Researcher: The target is a bacterial antitoxin Xre/MbcA/ParS-like toxin-binding domain-containing protein: MSTLTEILSTDKIPAGEVSVFIKEIIQNTGVTEKTLAQAIGMSESQLHRMISKKSGNYRKHTVRPLERIAILVEEARKTLTAKGAKKWLNTPNPYLHDVAPILCLRSDKELEKVLSILASIKYGFPA

The starting binder is a nanobody: QVQLQESGGGLVQAGGSLRLSCAASGGIDDLNAMAWFRQAPGKAREFAAGIRLVDDSTDYEDSVKGRFTISRDNAKNTMYLQMNSLKPEDTAVYYCAARGFLRLGTLSNLASYDYWGKGTQVTVSS

The predicted pose of the binder on its target:
Amino acid sequence: MSTLTEILSTDKIPAGEVSVFIKEIIQNTGVTEKTLAQAIGMSESQLHRMISKKSGNYRKHTVRPLERIAILVEEARKTLTAKGAKKWLNTPNPYLHDVAPILCLRSDKELEKVLSILASIKYGFPA
Amino acid sequence: QVQLQESGGGLVQAGGSLRLSCAASGGIDDLNAMAWFRQAPGKAREFAAGIRLVDDSTDYEDSVKGRFTISRDNAKNTMYLQMNSLKPEDTAVYYCAARGFLRLGTLSNLASYDYWGKGTQVTVSS
Repeated sequence: MSTLTEILSTDKIPAGEVSVFIKEIIQNTGVTEKTLAQAIGMSESQLHRMISKKSGNYRKHTVRPLERIAILVEEARKTLTAKGAKKWLNTPNPYLHDVAPILCLRSDKELEKVLSILASIKYGFPA
Repeated sequence: QVQLQESGGGLVQAGGSLRLSCAASGGIDDLNAMAWFRQAPGKAREFAAGIRLVDDSTDYEDSVKGRFTISRDNAKNTMYLQMNSLKPEDTAVYYCAARGFLRLGTLSNLASYDYWGKGTQVTVSS
């Protein structure tokens, strides 16, 4: 059972952990705060507040959009190089109607679709 | 592939000091956290100290707080553990660990670390 799975099973997520997690997402994906806010359906002001908040807790549903990004980043890095994952995540994709994969994670269903596209790269032909 | 190599272990008298080093190589630009875990004979591997690379924030196991200091040199890709006021109960194999993937969770969560060194023995004599 992964650490990510255990954390997602709780409804009280420490704000200090969420703050660091957001900073790590930005560093690992290369996105701006503006793009990240768009990706998770928050205003930039809401995102800045989450980055600065050190005490208290968030509910699982508040953190879930961030967790979808982390799941995708983890799978992309397993499939591609770290540099390749950053490029792929931020590049408009024809199978996503020319939208970058990182912007297509508004639901668990959308995450599943993006993961299946990523998986086709891993098992795809030709070469 | 990230590789971790510990050094600095050894035999020291109680009250003494040691400084452990962990050199990271490979895909180190993607590391999110690093930590020291320790395992005494017959015991589970347990957290000692950790550091988050995004902002250098740290955490310590209660029994080492105030005696151990974790730090890093970003330019050299090396993490350090300064261990002062050593006690016989600090005797253990010390493992360097690194978290490469994004993980929501505390620095103390052993399962969240993707890369491990081989360990270095620290023995504190009474």

Where do they meet?

Modeller: On a mostly helical surface. Numbering runs sequentially along each chain, without an antibody scheme. In the binder's CDR3, L102 lies against target E24, I25, N28, A70 and V73, and L104 against target I7, I13, E17, F21 and E67. In CDR2, R52 and D55 form salt bridges, while CDR1's N32 hydrogen-bonds to target N28. All structures and binding effects here are computed, not measured.

Researcher: Do the binder mutations L to E at position 31 and N to S at position 109 strengthen its hold?

Modeller: No, predicted binding gets far weaker. L31 in CDR1 has no stable contact, and N109 in CDR3 only grazes target E6. The new design cannot be placed reliably, which those sparse contacts don't explain.

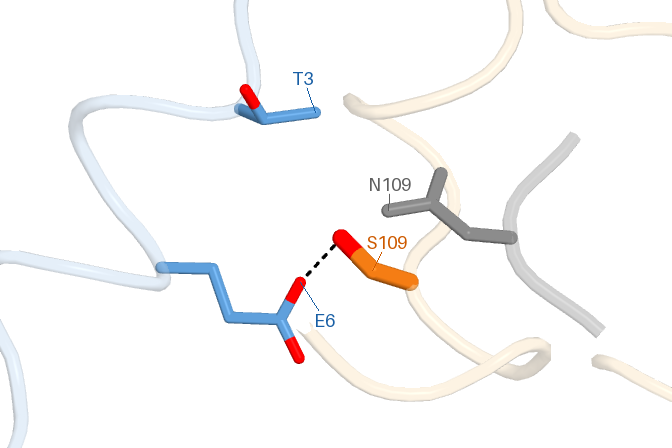
N to S at position 109 near target T3 and E6, with the old side chain gray, the new orange and target residues blue. Dashes in these pictures mark polar contacts in a single prediction; the description keeps to bonds found in a majority of the models.

Researcher: Do L to Q at position 31 and V to S at position 54 reduce binding?

Modeller: Yes, predicted binding falls. Position 31 still has no lasting partner. V54 in CDR2 rests against target K23, E24 and Q27, whereas serine only skims that helix, and binder G100 loses its backbone hydrogen bond to target R77. Lost packing may matter, though neither mutation is isolated.

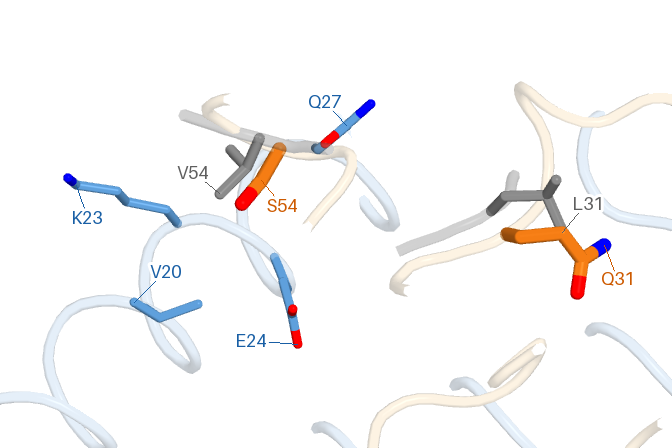
V to S at position 54 and L to Q at position 31, with target V20, K23, E24 and Q27.

Researcher: How does L to K at position 104 alter recognition of the target?

Modeller: Predicted recognition worsens sharply. Leucine sits among target I7, I13 and F21, and with lysine no dependable complex emerges. Burying a charge among these hydrophobic groups is probably costly, even with glutamates nearby.

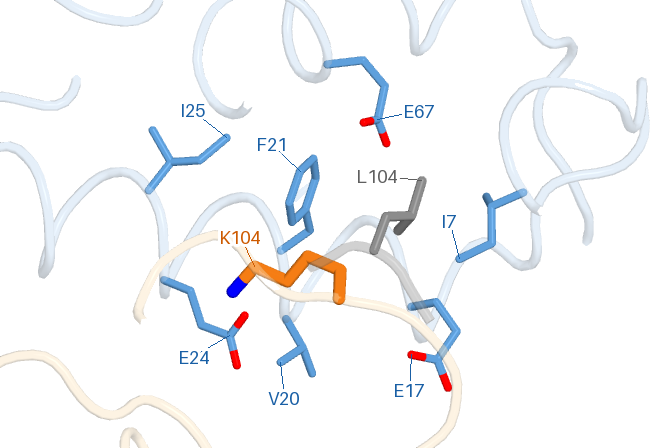
L to K at position 104, laid onto the earlier pose, with target I7, E17, F21 and E67.

Researcher: Does F to R at position 101 strengthen the binder's hold?

Modeller: Yes, it strengthens predicted binding, and this design replaces the start as the running best. Both side chains lie against target E74 from CDR3. A positive charge plausibly suits that acidic neighbour better than an aromatic ring, although no salt bridge appears.

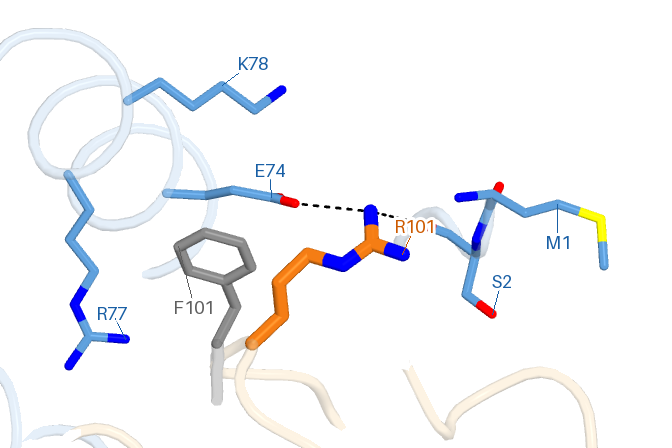
F to R at position 101, with target E74, R77 and K78.

Researcher: With R101 carried forward, does R to M at position 52 reduce binding?

Modeller: Yes, it reduces modelled binding. Methionine keeps the contact with target V20 but lacks arginine's salt bridge to target E24. A long, positive side chain may suit this acidic neighbourhood, whether or not that particular bridge is essential.

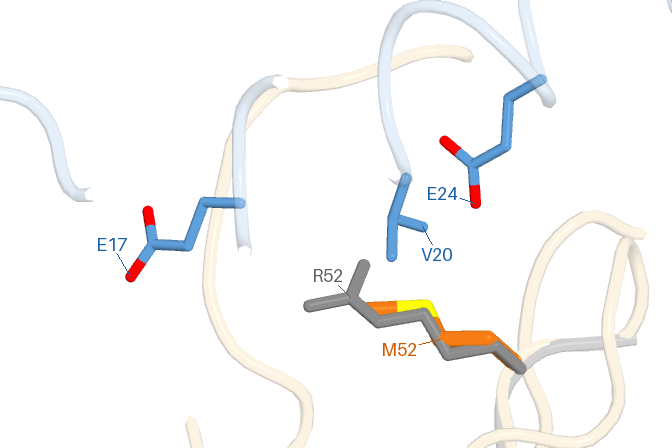
R to M at position 52, with target E17, V20 and E24.

Researcher: How do G to F at position 105 and T to H at position 106 alter recognition?

Modeller: It worsens in the prediction. Both original CDR3 residues meet target E17, glycine only faintly. Phenylalanine also brushes target T5, E6 and I7, while histidine lies against target I7 and L8 and hydrogen-bonds to E17. Binder R103 gains contacts too, so the contacts don't explain the decline.

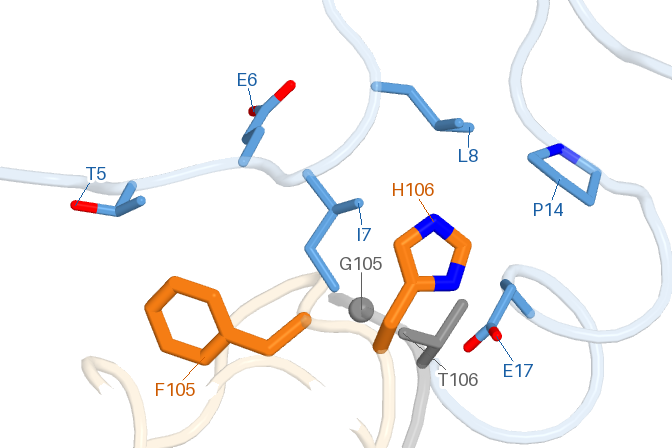
G to F at position 105 and T to H at position 106, with target I7, L8 and E17.

Researcher: Do D to G at position 55 and G to I at position 105 tighten the hold?

Modeller: No, binding is predicted to be much weaker, with no reliable placement. Glycine cannot make D55's salt bridge to target K23, and isoleucine adds bulk beside target E17. Either could be responsible.

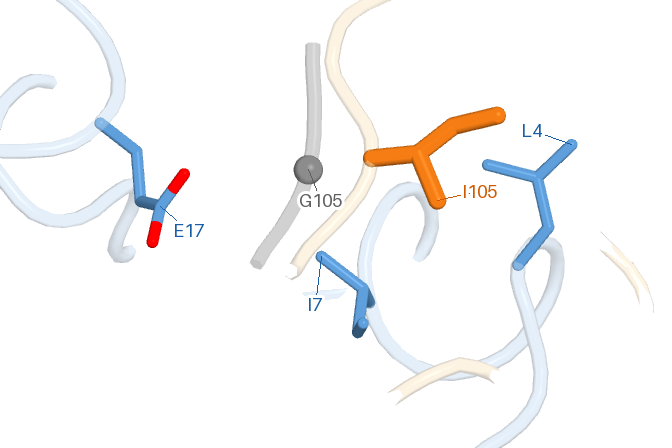
G to I at position 105, with target L4, I7 and E17.

Researcher: Do L to K at position 102 and T to N at position 106 reduce binding?

Modeller: Yes, predicted binding drops steeply, and the arrangement becomes uncertain. In the running best, L102 nestles among target F21, I25, A70 and V73, and T106 leans on target E17. I suspect the charge in that hydrophobic patch, but asparagine may contribute.

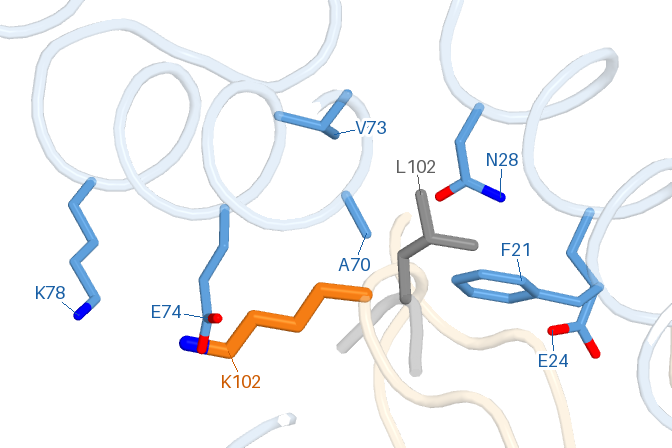
L to K at position 102, laid onto the earlier pose, with target F21, E24, A70 and V73.

Researcher: What do R to Q at position 101 and L to F at position 104 do to recognition?

Modeller: Modelled recognition worsens. Glutamine still meets target E74, but without a complementary charge. Phenylalanine keeps target F21 while trading I13 and E17 for I7, V18 and V63. The cost could come from charge, fit or both.

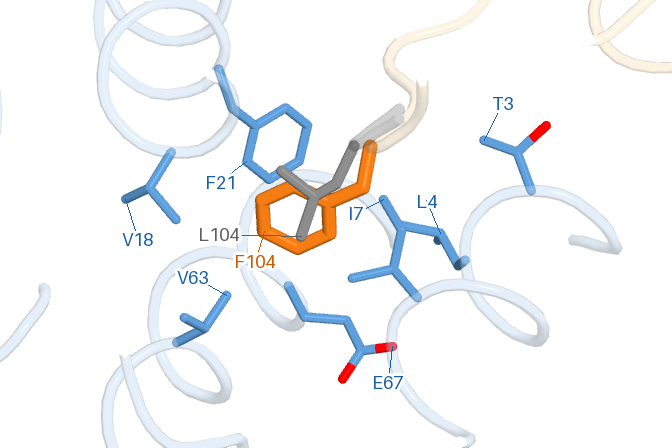
L to F at position 104, with target I7, V18, F21 and V63.

Researcher: Does D to K at position 114 strengthen binding?

Modeller: No, predicted binding gets weaker. Neither residue at this CDR3 position keeps contact with the target, so any effect of reversing the charge is presumably indirect.

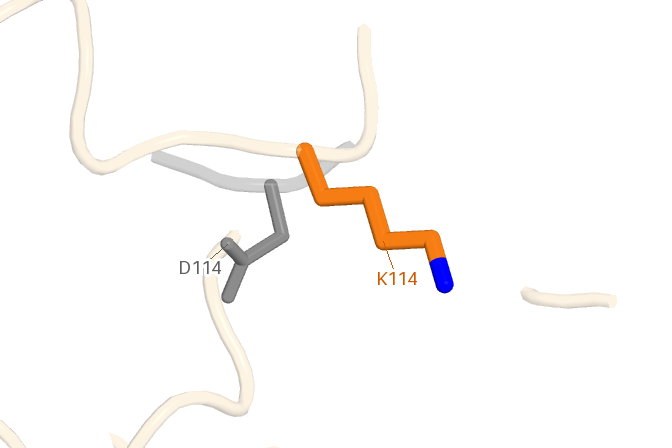
D to K at position 114, with no target residue close enough to draw.

Researcher: Do V to W at position 54 and R to Q at position 103 reduce binding?

Modeller: Yes, the predicted loss is large, leaving no trustworthy complex. V54 fits against target K23, E24 and Q27, while R103 only brushes target F21 and E24. Tryptophan may be too bulky, but its effect cannot be separated from glutamine's.

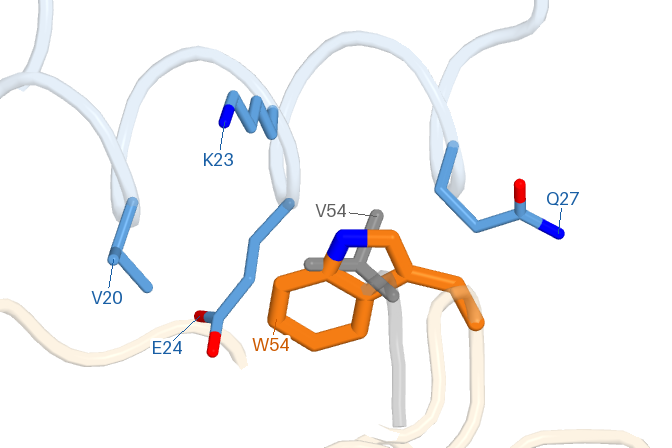
V to W at position 54, with target V20, K23, E24 and Q27.

Researcher: How does D to T at position 55 alter recognition?

Modeller: Predicted recognition becomes far worse, and the binder's position is unresolved. Neutral threonine cannot replace the salt bridge to target K23. As the only mutation here, it suggests that this charge pair is an anchor, consistent with the earlier glycine design.

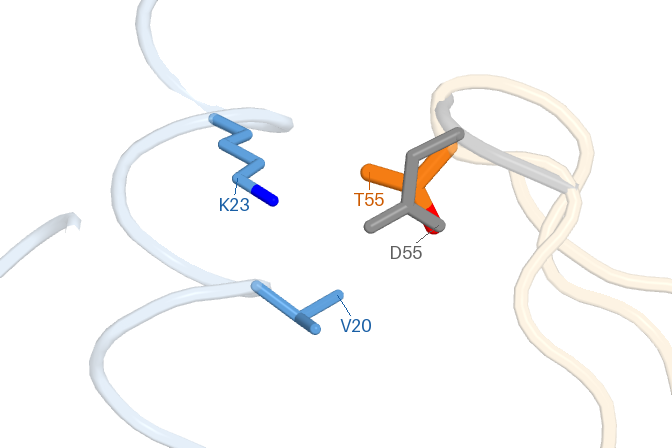
D to T at position 55, laid onto the earlier pose, with target V20 and K23.

Researcher: Do R to Y at position 103 and T to P at position 106 strengthen the hold?

Modeller: Yes, predicted binding strengthens, making this the running best. Like their predecessors, tyrosine grazes target F21 and E24, and proline rests on target E17. Elsewhere, binder L104 gains packing against target V63 and E67, while binder R52 loses its salt bridge to E24. Proline restricts the backbone and may help seat L104, but the credit belongs to the pair.

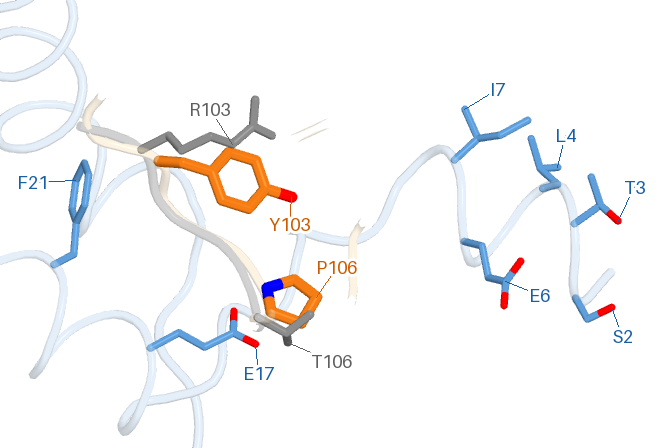
R to Y at position 103 and T to P at position 106, with target I7, E17 and F21.

Researcher: Keeping that pair, does G to D at position 105 reduce binding?

Modeller: Yes, computed binding declines. Aspartate, like glycine, hardly meets target E17. Binder R52 regains its bridge to target E24, but L104 loses target V18 and V63, and P106 loses E17. Charge repulsion or the added side chain may shift the loop.

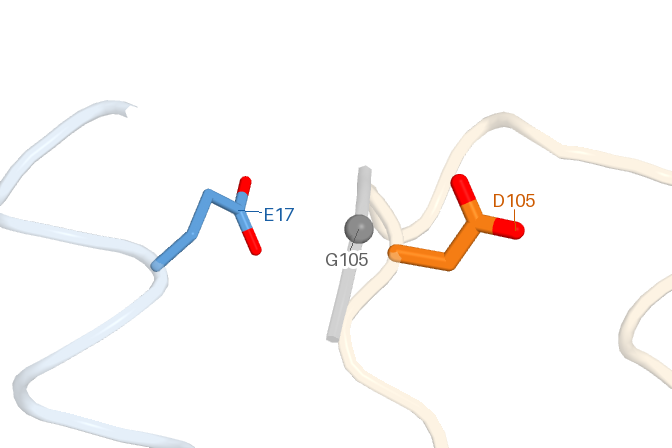
G to D at position 105, with target E17.

Researcher: How do R to H at position 52 and G to N at position 105 affect recognition?

Modeller: It is predicted to worsen. Histidine retains target V20, and asparagine adds only a glancing contact with target L4. Binder L102 gains target F21 and E74 but loses N28, while binder V54 and L104 lose target Q27 and V18, respectively. Either mutation could cause this rearrangement.

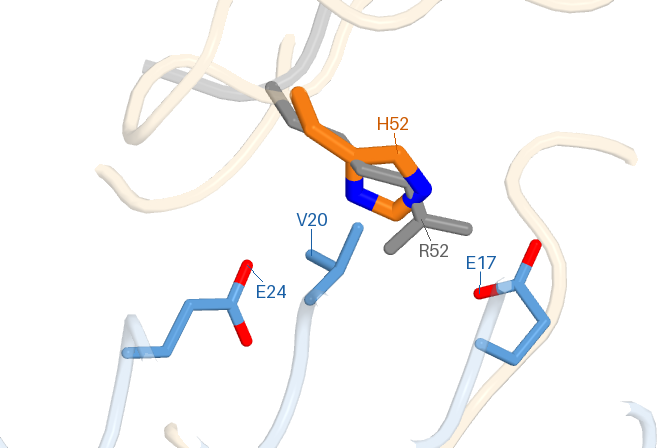
R to H at position 52, with target E17, V20 and E24.

Researcher: Do L to I at position 102 and P to L at position 106 strengthen binding?

Modeller: No, predicted binding weakens. Isoleucine keeps leucine's contacts and adds target F21, but L106 only skims target I7 and E17. New polar links appear elsewhere, yet binder L104 loses target V63 and E67. That fits a role for proline in shaping the loop, without isolating it.

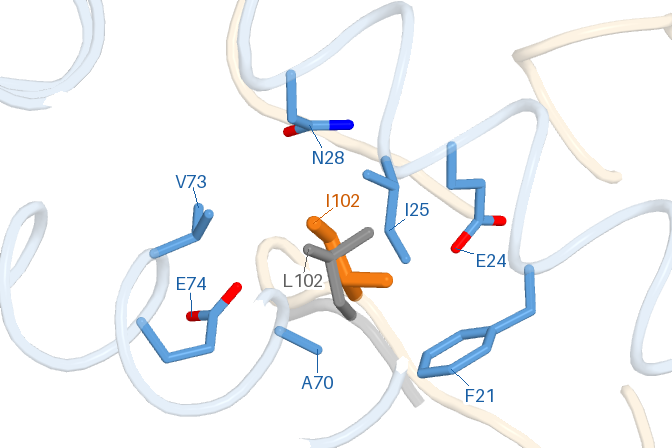
L to I at position 102, with target F21, I25, A70 and V73.

Researcher: Which design is best overall?

Modeller: The one combining F to R at position 101, R to Y at position 103 and T to P at position 106. It has a confidently modelled interface and is predicted to bind far better than the start.

Its sequence is: QVQLQESGGGLVQAGGSLRLSCAASGGIDDLNAMAWFRQAPGKAREFAAGIRLVDDSTDYEDSVKGRFTISRDNAKNTMYLQMNSLKPEDTAVYYCAARGRLYLGPLSNLASYDYWGKGTQVTVSS

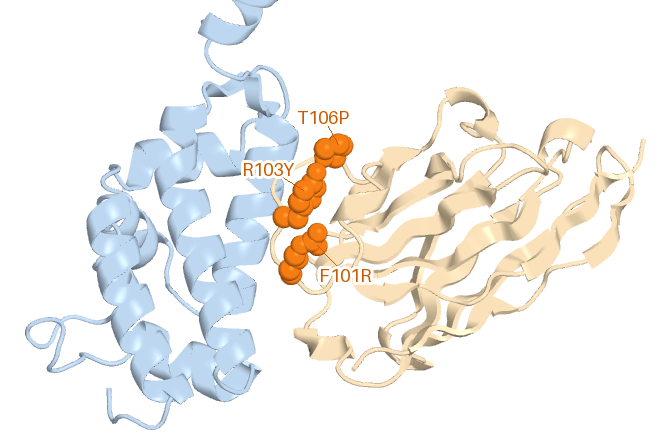
The final complex, with the target pale blue, the binder pale orange and side chains that differ from the start as orange spheres.

Researcher: What does this target want from a binder?

Modeller: The predictions favor leucines at binder positions 102 and 104, filling the hydrophobic patches around target I25 and F21. Around them, they favor acidic D55 opposite target K23, positive R101 beside target E74, arginine at 52 and compact, nonpolar V54. Binder N32 keeps its hydrogen bond to target N28, though no design varies it. Y103 and P106 are favored together, as is glycine at 105, where every design with a replacement fares worse.

They argue against lysine at 102 or 104, losing the acid at 55 and reversing the charge at 114, and more tentatively against bulk at 54. Extra contacts alone don't ensure better predicted binding.